Designing a minibinder for a Pontibacillus glycolipid-binding domain-containing protein

The target is a glycolipid-binding domain-containing protein from Pontibacillus, or possibly one domain of it.

Target sequence: MERNVFWEHIEHSGSEHLKISKDEESITAQGAVLFATKEAIHPITYSILMDQNWLTRRVDLTDDGTDHSLSLYSDGKGNWWTRDEPLLKMKGAIDVDLSVTPFSNTLPINRFNWNEGQERELEMVYIEVPEFTLEKVKQYYTFLGNDGDLRRFHYHCRNYETVITVDEDGIVLEYPGVFMQKY

Starting binder: SKKDKEEAEEIKKEMKKIAKEFKKRVDEKKANGDDLTDEDIQLAEDAVETPADDLGYLRAQIKQGVKKGLLDSEFYNDEIDERVLKVIALQ

Structure prediction before any mutation:
Amino acid sequence: MERNVFWEHIEHSGSEHLKISKDEESITAQGAVLFATKEAIHPITYSILMDQNWLTRRVDLTDDGTDHSLSLYSDGKGNWWTRDEPLLKMKGAIDVDLSVTPFSNTLPINRFNWNEGQERELEMVYIEVPEFTLEKVKQYYTFLGNDGDLRRFHYHCRNYETVITVDEDGIVLEYPGVFMQKY
Amino acid sequence: SKKDKEEAEEIKKEMKKIAKEFKKRVDEKKANGDDLTDEDIQLAEDAVETPADDLGYLRAQIKQGVKKGLLDSEFYNDEIDERVLKVIALQ
Repeated sequence: MERNVFWEHIEHSGSEHLKISKDEESITAQGAVLFATKEAIHPITYSILMDQNWLTRRVDLTDDGTDHSLSLYSDGKGNWWTRDEPLLKMKGAIDVDLSVTPFSNTLPINRFNWNEGQERELEMVYIEVPEFTLEKVKQYYTFLGNDGDLRRFHYHCRNYETVITVDEDGIVLEYPGVFMQKY
Repeated sequence: SKKDKEEAEEIKKEMKKIAKEFKKRVDEKKANGDDLTDEDIQLAEDAVETPADDLGYLRAQIKQGVKKGLLDSEFYNDEIDERVLKVIALQ
């Protein structure tokens, strides 16, 4: 199975192409993000390798403008490492949250079965792009129910909250004021 | 191959043996009152608990132990590291 998604980045000038490929053993997400700040244009490439249960096994990030890159590995059980170093501060987090894409929101949504009104407290490996700095953060997802074929989730992190709309595959259609799926 | 499979099993056994030595050394340093951080202690505990099949994680833990001076490089040198990396690449 293969899917292609295009997002517009509303808050910043930018766009994203995501390709999702699924086989018997794994799910791979490959994203190309182009966005501009006042200082620079950032052409970012990301790849996330997951098992068939949406558990992250590897994350690769590249800033093609600077050749800065980051590779992370995980066992899907809350352990994270770079090639030569364990990341003890990330222990316990299952999913990544990449600052440049709403694809990250799909990860916890698709790992669980959700009942209407159910809230989950999750720990995430947050990766700030283009700096590639890491932080373990708590995030809260609450399934608000269906709207036709769409699902709505209340999302809360620190002082920020919003309602994210996803399709049947858990892919974000609307992240208000930040991301909008266009294809 | 059968040869690659036998090498992988040998390396897994050796890496778990090194992990036990790492924990032993950290425990000795703790008992002697050496200046250890909670991260130093956790690193060694995690290494002993890491399954042999998780060579990438186990390697990262042991390499960090050597880098921090918690485990002598004679227990995990470049020759062993090259063998470990070969096995990881076959997985």

Every structure and outcome here comes from a computed prediction of the complex, and none is measured.

1. The binder's Ala60, in helix 3, rests against target Trp81 and Glu85. Is Ala60→Leu one to keep or toss? Toss it: predicted binding is far worse, and the starting sequence remains the working design. The variant has no reliable placement on the target. The likely reason is that a methyl group fits this close approach, while leucine's branched side chain needs too much room.

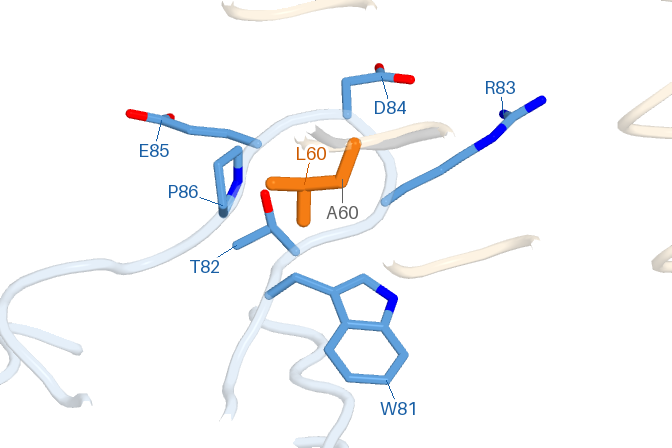
Ala60→Leu is laid onto the earlier pose near target Trp81, Glu85 and Pro86, with the old side chain gray, the new one orange and target residues blue. Throughout, dashed lines are the polar contacts of just the one model drawn; the text goes by what most predictions agree on, which may be fewer bonds.

2. Binder Gln61, in helix 3, lies against target Pro86, while the binder's loop residue Phe75 makes no lasting contact. Is binding weaker or stronger with Gln61→Leu and Phe75→Asp? It is predicted to be stronger, and both mutations enter the working design. Leu61 still meets Pro86, binder Ala60 now reaches that proline too, and the new aspartate has no steady partner. Leucine plausibly suits the nonpolar proline ring, although the gain cannot be assigned to either mutation alone.

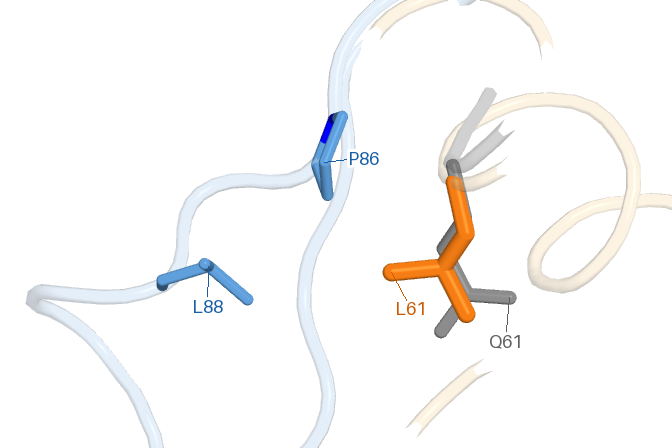
Gln61→Leu is shown with target Pro86 and Leu88.

3. Binder Asp46, in helix 2, forms a salt bridge with target Lys91, and binder Ala60 nestles against target Trp81, Glu85 and Pro86. Is a variant with Asp46→Gly and Ala60→Phe worth synthesizing for tighter binding? No, it is expected to bind far worse, and no convincing complex emerges. Glycine gives up the charge and tends to loosen helices, while phenylalanine may overfill a tight space. Either could be responsible.

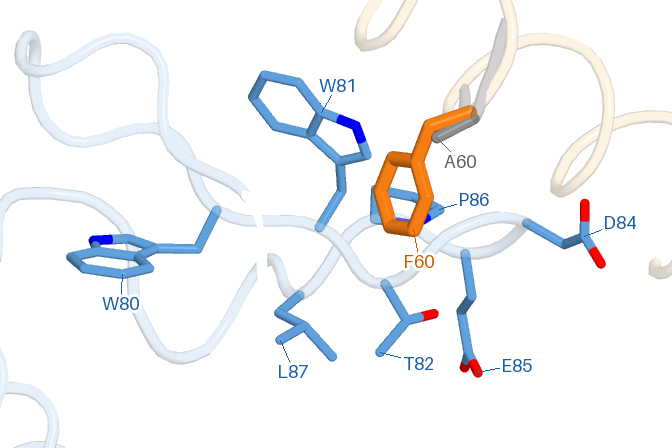
Ala60→Phe is overlaid on the earlier pose beside target Trp81, Glu85 and Pro86.

4. Asp46→Glu lengthens the binder side chain that pairs with target Lys91. What does it do to the strength of the complex? Nothing notable is predicted, so the working design keeps Asp46. Glutamate preserves the salt bridge and also lies against the lysine. The extra methylene seems to be accommodated without adding much to an existing charge pair.

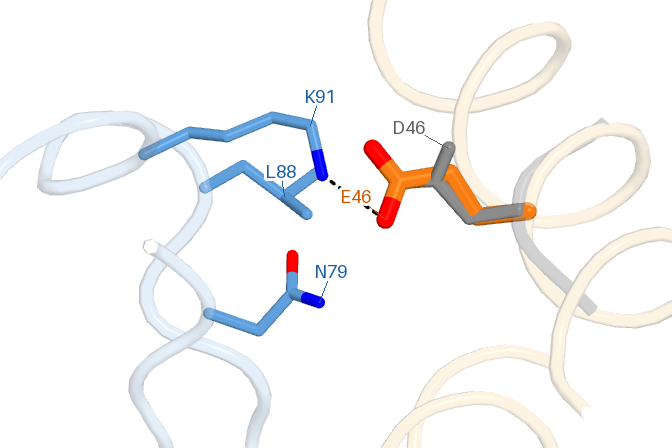
Asp46→Glu appears with target Asn79, Leu88 and Lys91.

5. This step combines Phe22→Leu, at a helix 1 position with no regular target contact, with Asp46→Glu, at the partner of target Lys91. Will the pair let the binder engage more strongly? No, about as strongly in the prediction, and neither mutation is kept. Glu46 again touches Lys91 and pairs with its charge, while Leu22 stays out of the interface. Both swaps preserve the side chain's general character, which may explain the tolerance.

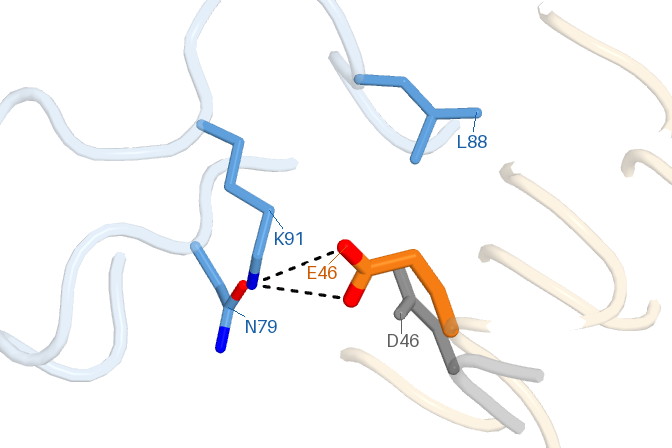
Target Asn79, Leu88 and Lys91 are drawn around Asp46→Glu.

6. Binder Gly56, in helix 3, makes a backbone hydrogen bond to target Trp81. Should Gly56→Ala be kept or tossed? Tossed, because modelled binding worsens. Alanine leans on the tryptophan, but the hydrogen bond is gone. Although alanine usually favors a helix more than glycine does, its methyl group here probably obstructs the close approach that the bond requires.

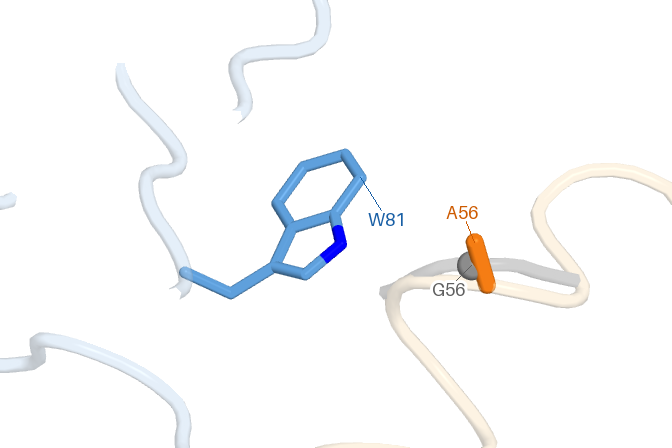
Gly56→Ala is shown beside target Trp81.

7. Binder Ala60 contacts target Trp81, Glu85 and Pro86, and its neighbor Leu61 shares the proline. Do Ala60→Arg and Leu61→Tyr make a weaker or a stronger binder? A much weaker one, by prediction, so both are dropped. No dependable binding position is found. Two larger side chains on adjacent positions may hold helix 3 off the target loop, consistent with the effect of leucine alone at position 60.

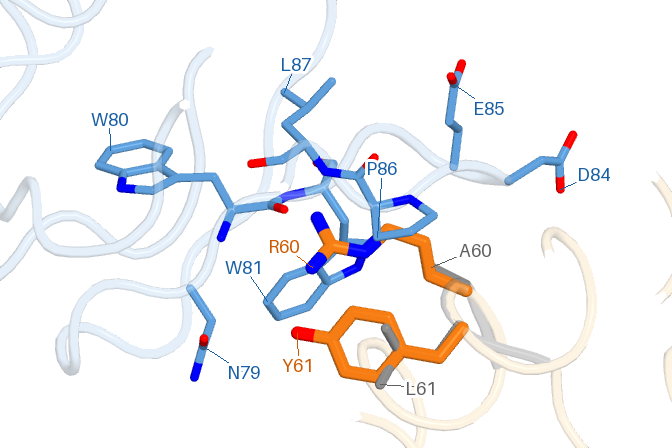
Ala60→Arg and Leu61→Tyr are laid onto the earlier pose near target Trp81, Glu85 and Pro86.

8. The binder's loop residue Asp54 sits near another negative charge, target Asp75, and binder Leu85 in helix 4 just grazes target Arg83. If tighter binding is the goal, is Asp54→Ala with Leu85→Val worth making? No, computed binding is far worse. Neither new residue holds a target contact, and binder Lys63 no longer rests on target Asp84. Removing a repulsion would ordinarily help, so the contacts do not readily explain so large a loss, and neither mutation can be singled out.

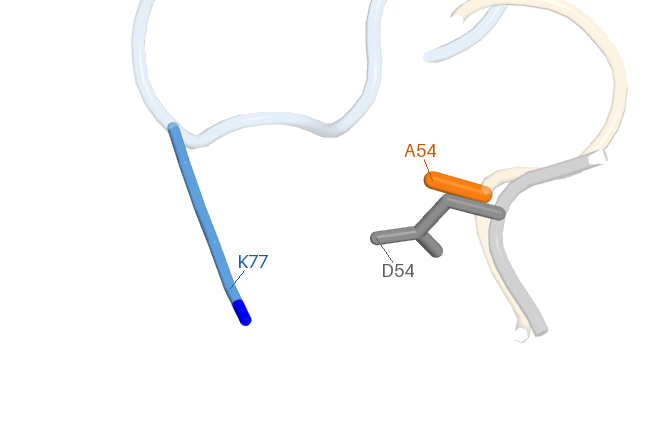
Asp54→Ala is drawn with target Lys77.

9. Binder Tyr57, in helix 3, lies against target Asn79 and Trp81, while binder Leu85 brushes target Arg83. What do Tyr57→Lys and Leu85→Ile do to the complex? They are predicted to weaken it greatly and are discarded. The binder's position becomes uncertain. A flexible, charged lysine is plausibly a poor substitute for an aromatic ring beside tryptophan, though the isoleucine may contribute as well.

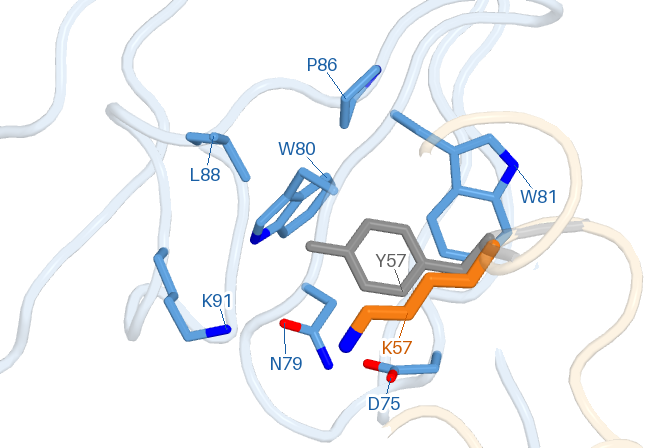
Tyr57→Lys is superimposed on the earlier pose with target Asn79, Trp81 and Pro86.

10. Binder Glu39, in helix 2, rests on target Leu88, and binder Gly56 has its backbone hydrogen bond to target Trp81. Will Glu39→Pro and Gly56→Ser give a firmer hold on the target? No, the expected hold is weaker, and the working design stands. Pro39 only skims Leu88, Ser56 both touches and hydrogen-bonds to Trp81, and binder Ala60 loses contact with target Pro86. A side chain at position 56 may nudge helix 3 aside, or proline may disturb helix 2; this step cannot separate the two.

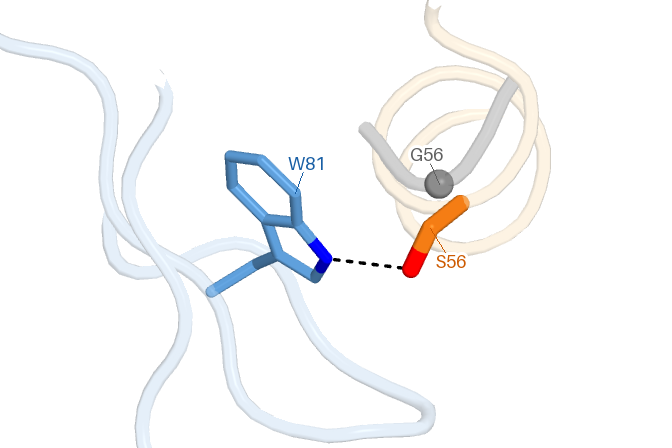
Gly56→Ser appears next to target Trp81.

11. Asp54→Asn replaces the binder's carboxylate near target Asp75 with an amide. For binding, is it a keep or a toss? A keep: predicted binding improves, and Asn54 joins the working design. It forms a hydrogen bond to target Asp75. Because this mutation comes alone, the gain belongs to it, probably because a side chain of nearly the same shape turns a repulsion into an attraction.

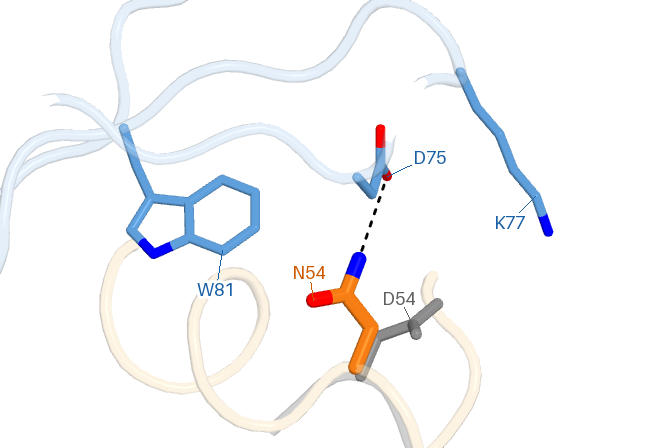
Asp54→Asn is shown with target Asp75, Lys77 and Trp81.

12. Binder Asn54 now bonds to target Asp75, and binder Ala60 still sits against target Trp81, Glu85 and Pro86. Is the binder weaker or stronger with Asn54→Gln and Ala60→Glu? It is computed to be far weaker, and neither mutation is carried forward. The bound arrangement is too uncertain to assign contacts. Glutamate likely crowds position 60 and brings negative charge toward target Glu85, while the effect of the longer amide at position 54 remains unresolved.

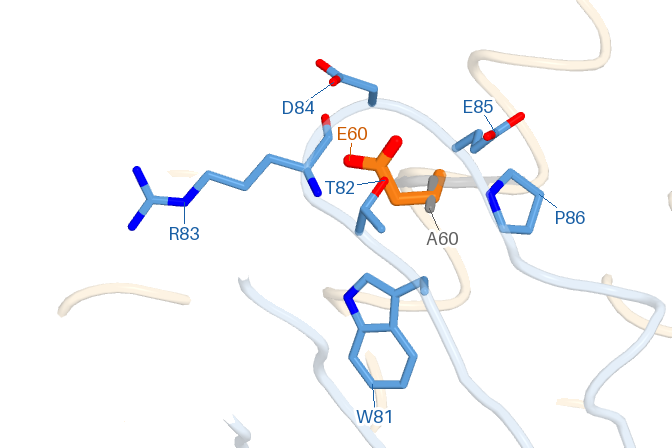
Ala60→Glu is drawn among target Trp81, Asp84, Glu85 and Pro86.

13. Binder Leu85 makes only glancing contact with target Arg83. Would Leu85→Asp be worth synthesizing to tighten binding? Probably not; predicted binding looks unchanged, so Leu85 stays. Asp85 forms a salt bridge with Arg83, but nearby contacts rearrange. Binder Arg59 now leans on Arg83, losing its hydrogen bond to that residue's backbone and its salt bridge with target Asp84. Binder Lys63 takes over the pairing with Asp84 but also approaches the positive Arg83. The gains and losses appear to cancel.

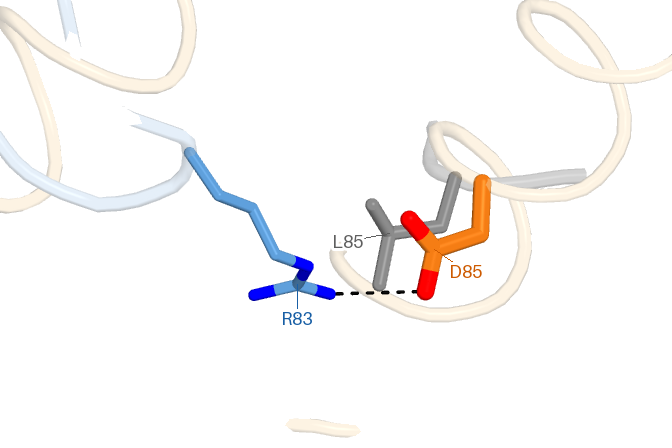
Leu85→Asp is shown beside target Arg83.

14. The binder's loop residue Thr37 has no consistent target partner, while its Gln64, in helix 3, touches target Pro86. How do Thr37→Asp and Gln64→Asn affect the strength of the complex? The modelled strength is about the same, and the working design is unchanged. Asp37 finds no steady contact, Asn64 still reaches Pro86, and binder Lys67 gains a salt bridge with target Glu85. That bridge brings no evident net benefit, perhaps because water competes well for surface charges.

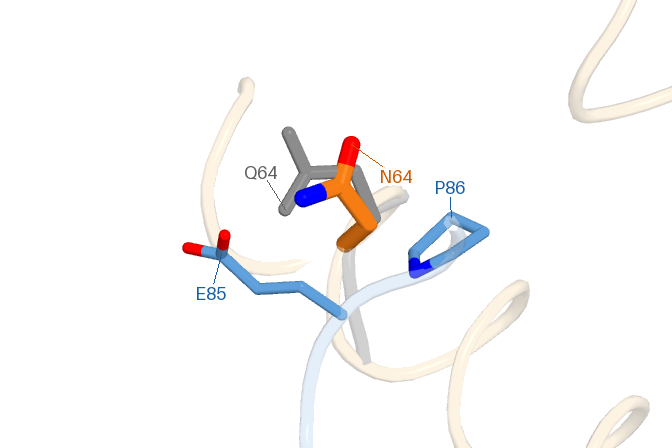
Gln64→Asn appears with target Glu85 and Pro86.

15. Binder Leu61 and Gln64, a helical turn apart, both rest on target Pro86. Will Leu61→Phe and Gln64→Glu let the binder engage more strongly? No, it is predicted to engage far less strongly, and both are set aside. No well-defined complex results. The aromatic ring may be too bulky beside the proline, or the new negative charge may be repelled by target Asp84 and Glu85.

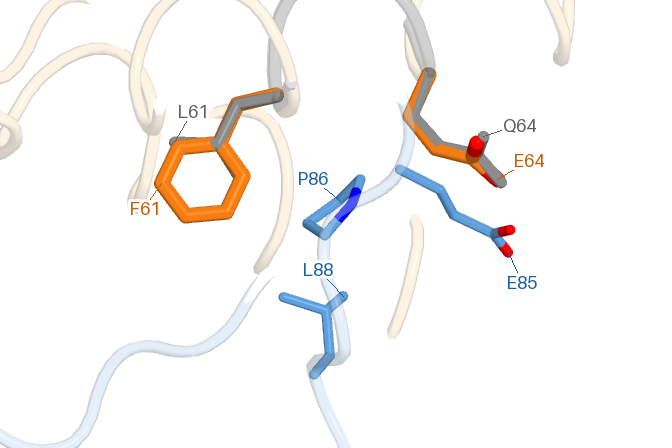
Leu61→Phe and Gln64→Glu are laid onto the earlier pose near target Glu85, Pro86 and Leu88.

The best design overall is the working design from step 11, carrying Asp54→Asn, Gln61→Leu and Phe75→Asp. It is predicted to bind far better than the starting binder, and its interface is modelled with confidence.

Final binder: SKKDKEEAEEIKKEMKKIAKEFKKRVDEKKANGDDLTDEDIQLAEDAVETPADNLGYLRALIKQGVKKGLLDSEDYNDEIDERVLKVIALQ

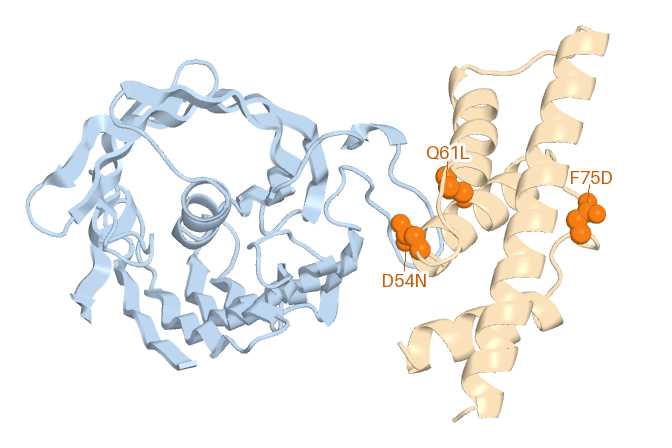
The whole final complex shows the target in pale blue and the binder in pale orange, with side chains that differ from the start as orange spheres.

Against this target, the predictions favor a binder whose helix 3 lies close along the loop from Asn79 to Pro86, with small residues facing target Trp81. Glycine is preferred at binder position 56, where even alanine costs predicted binding. Alanine is preferred at position 60: every variant with a larger residue there fares far worse, although only leucine is tested alone.

Around these, the favored binder has aromatic Tyr57 against target Asn79, Trp81 and Pro86, and medium-sized, nonpolar Leu61 and a neutral amide at position 64 against Pro86. Lysine at 57, aromatic rings at 61 and glutamate at 64 look best avoided, though each is seen only alongside another mutation. On helix 2, binder Glu39 and Leu43 cover target Leu88.

Among polar contacts, the predictions favor asparagine at binder position 54, offering target Asp75 a hydrogen bond in place of a like charge. Either aspartate or glutamate at binder position 46 pairs with target Lys91, and the binder's basic Arg59 and Lys63 meet target Asp84. Variants with new salt bridges show no predicted gain, so the better prospects lie in preserving the close fit at Trp81 and Pro86 and giving target Asp75 a compatible partner.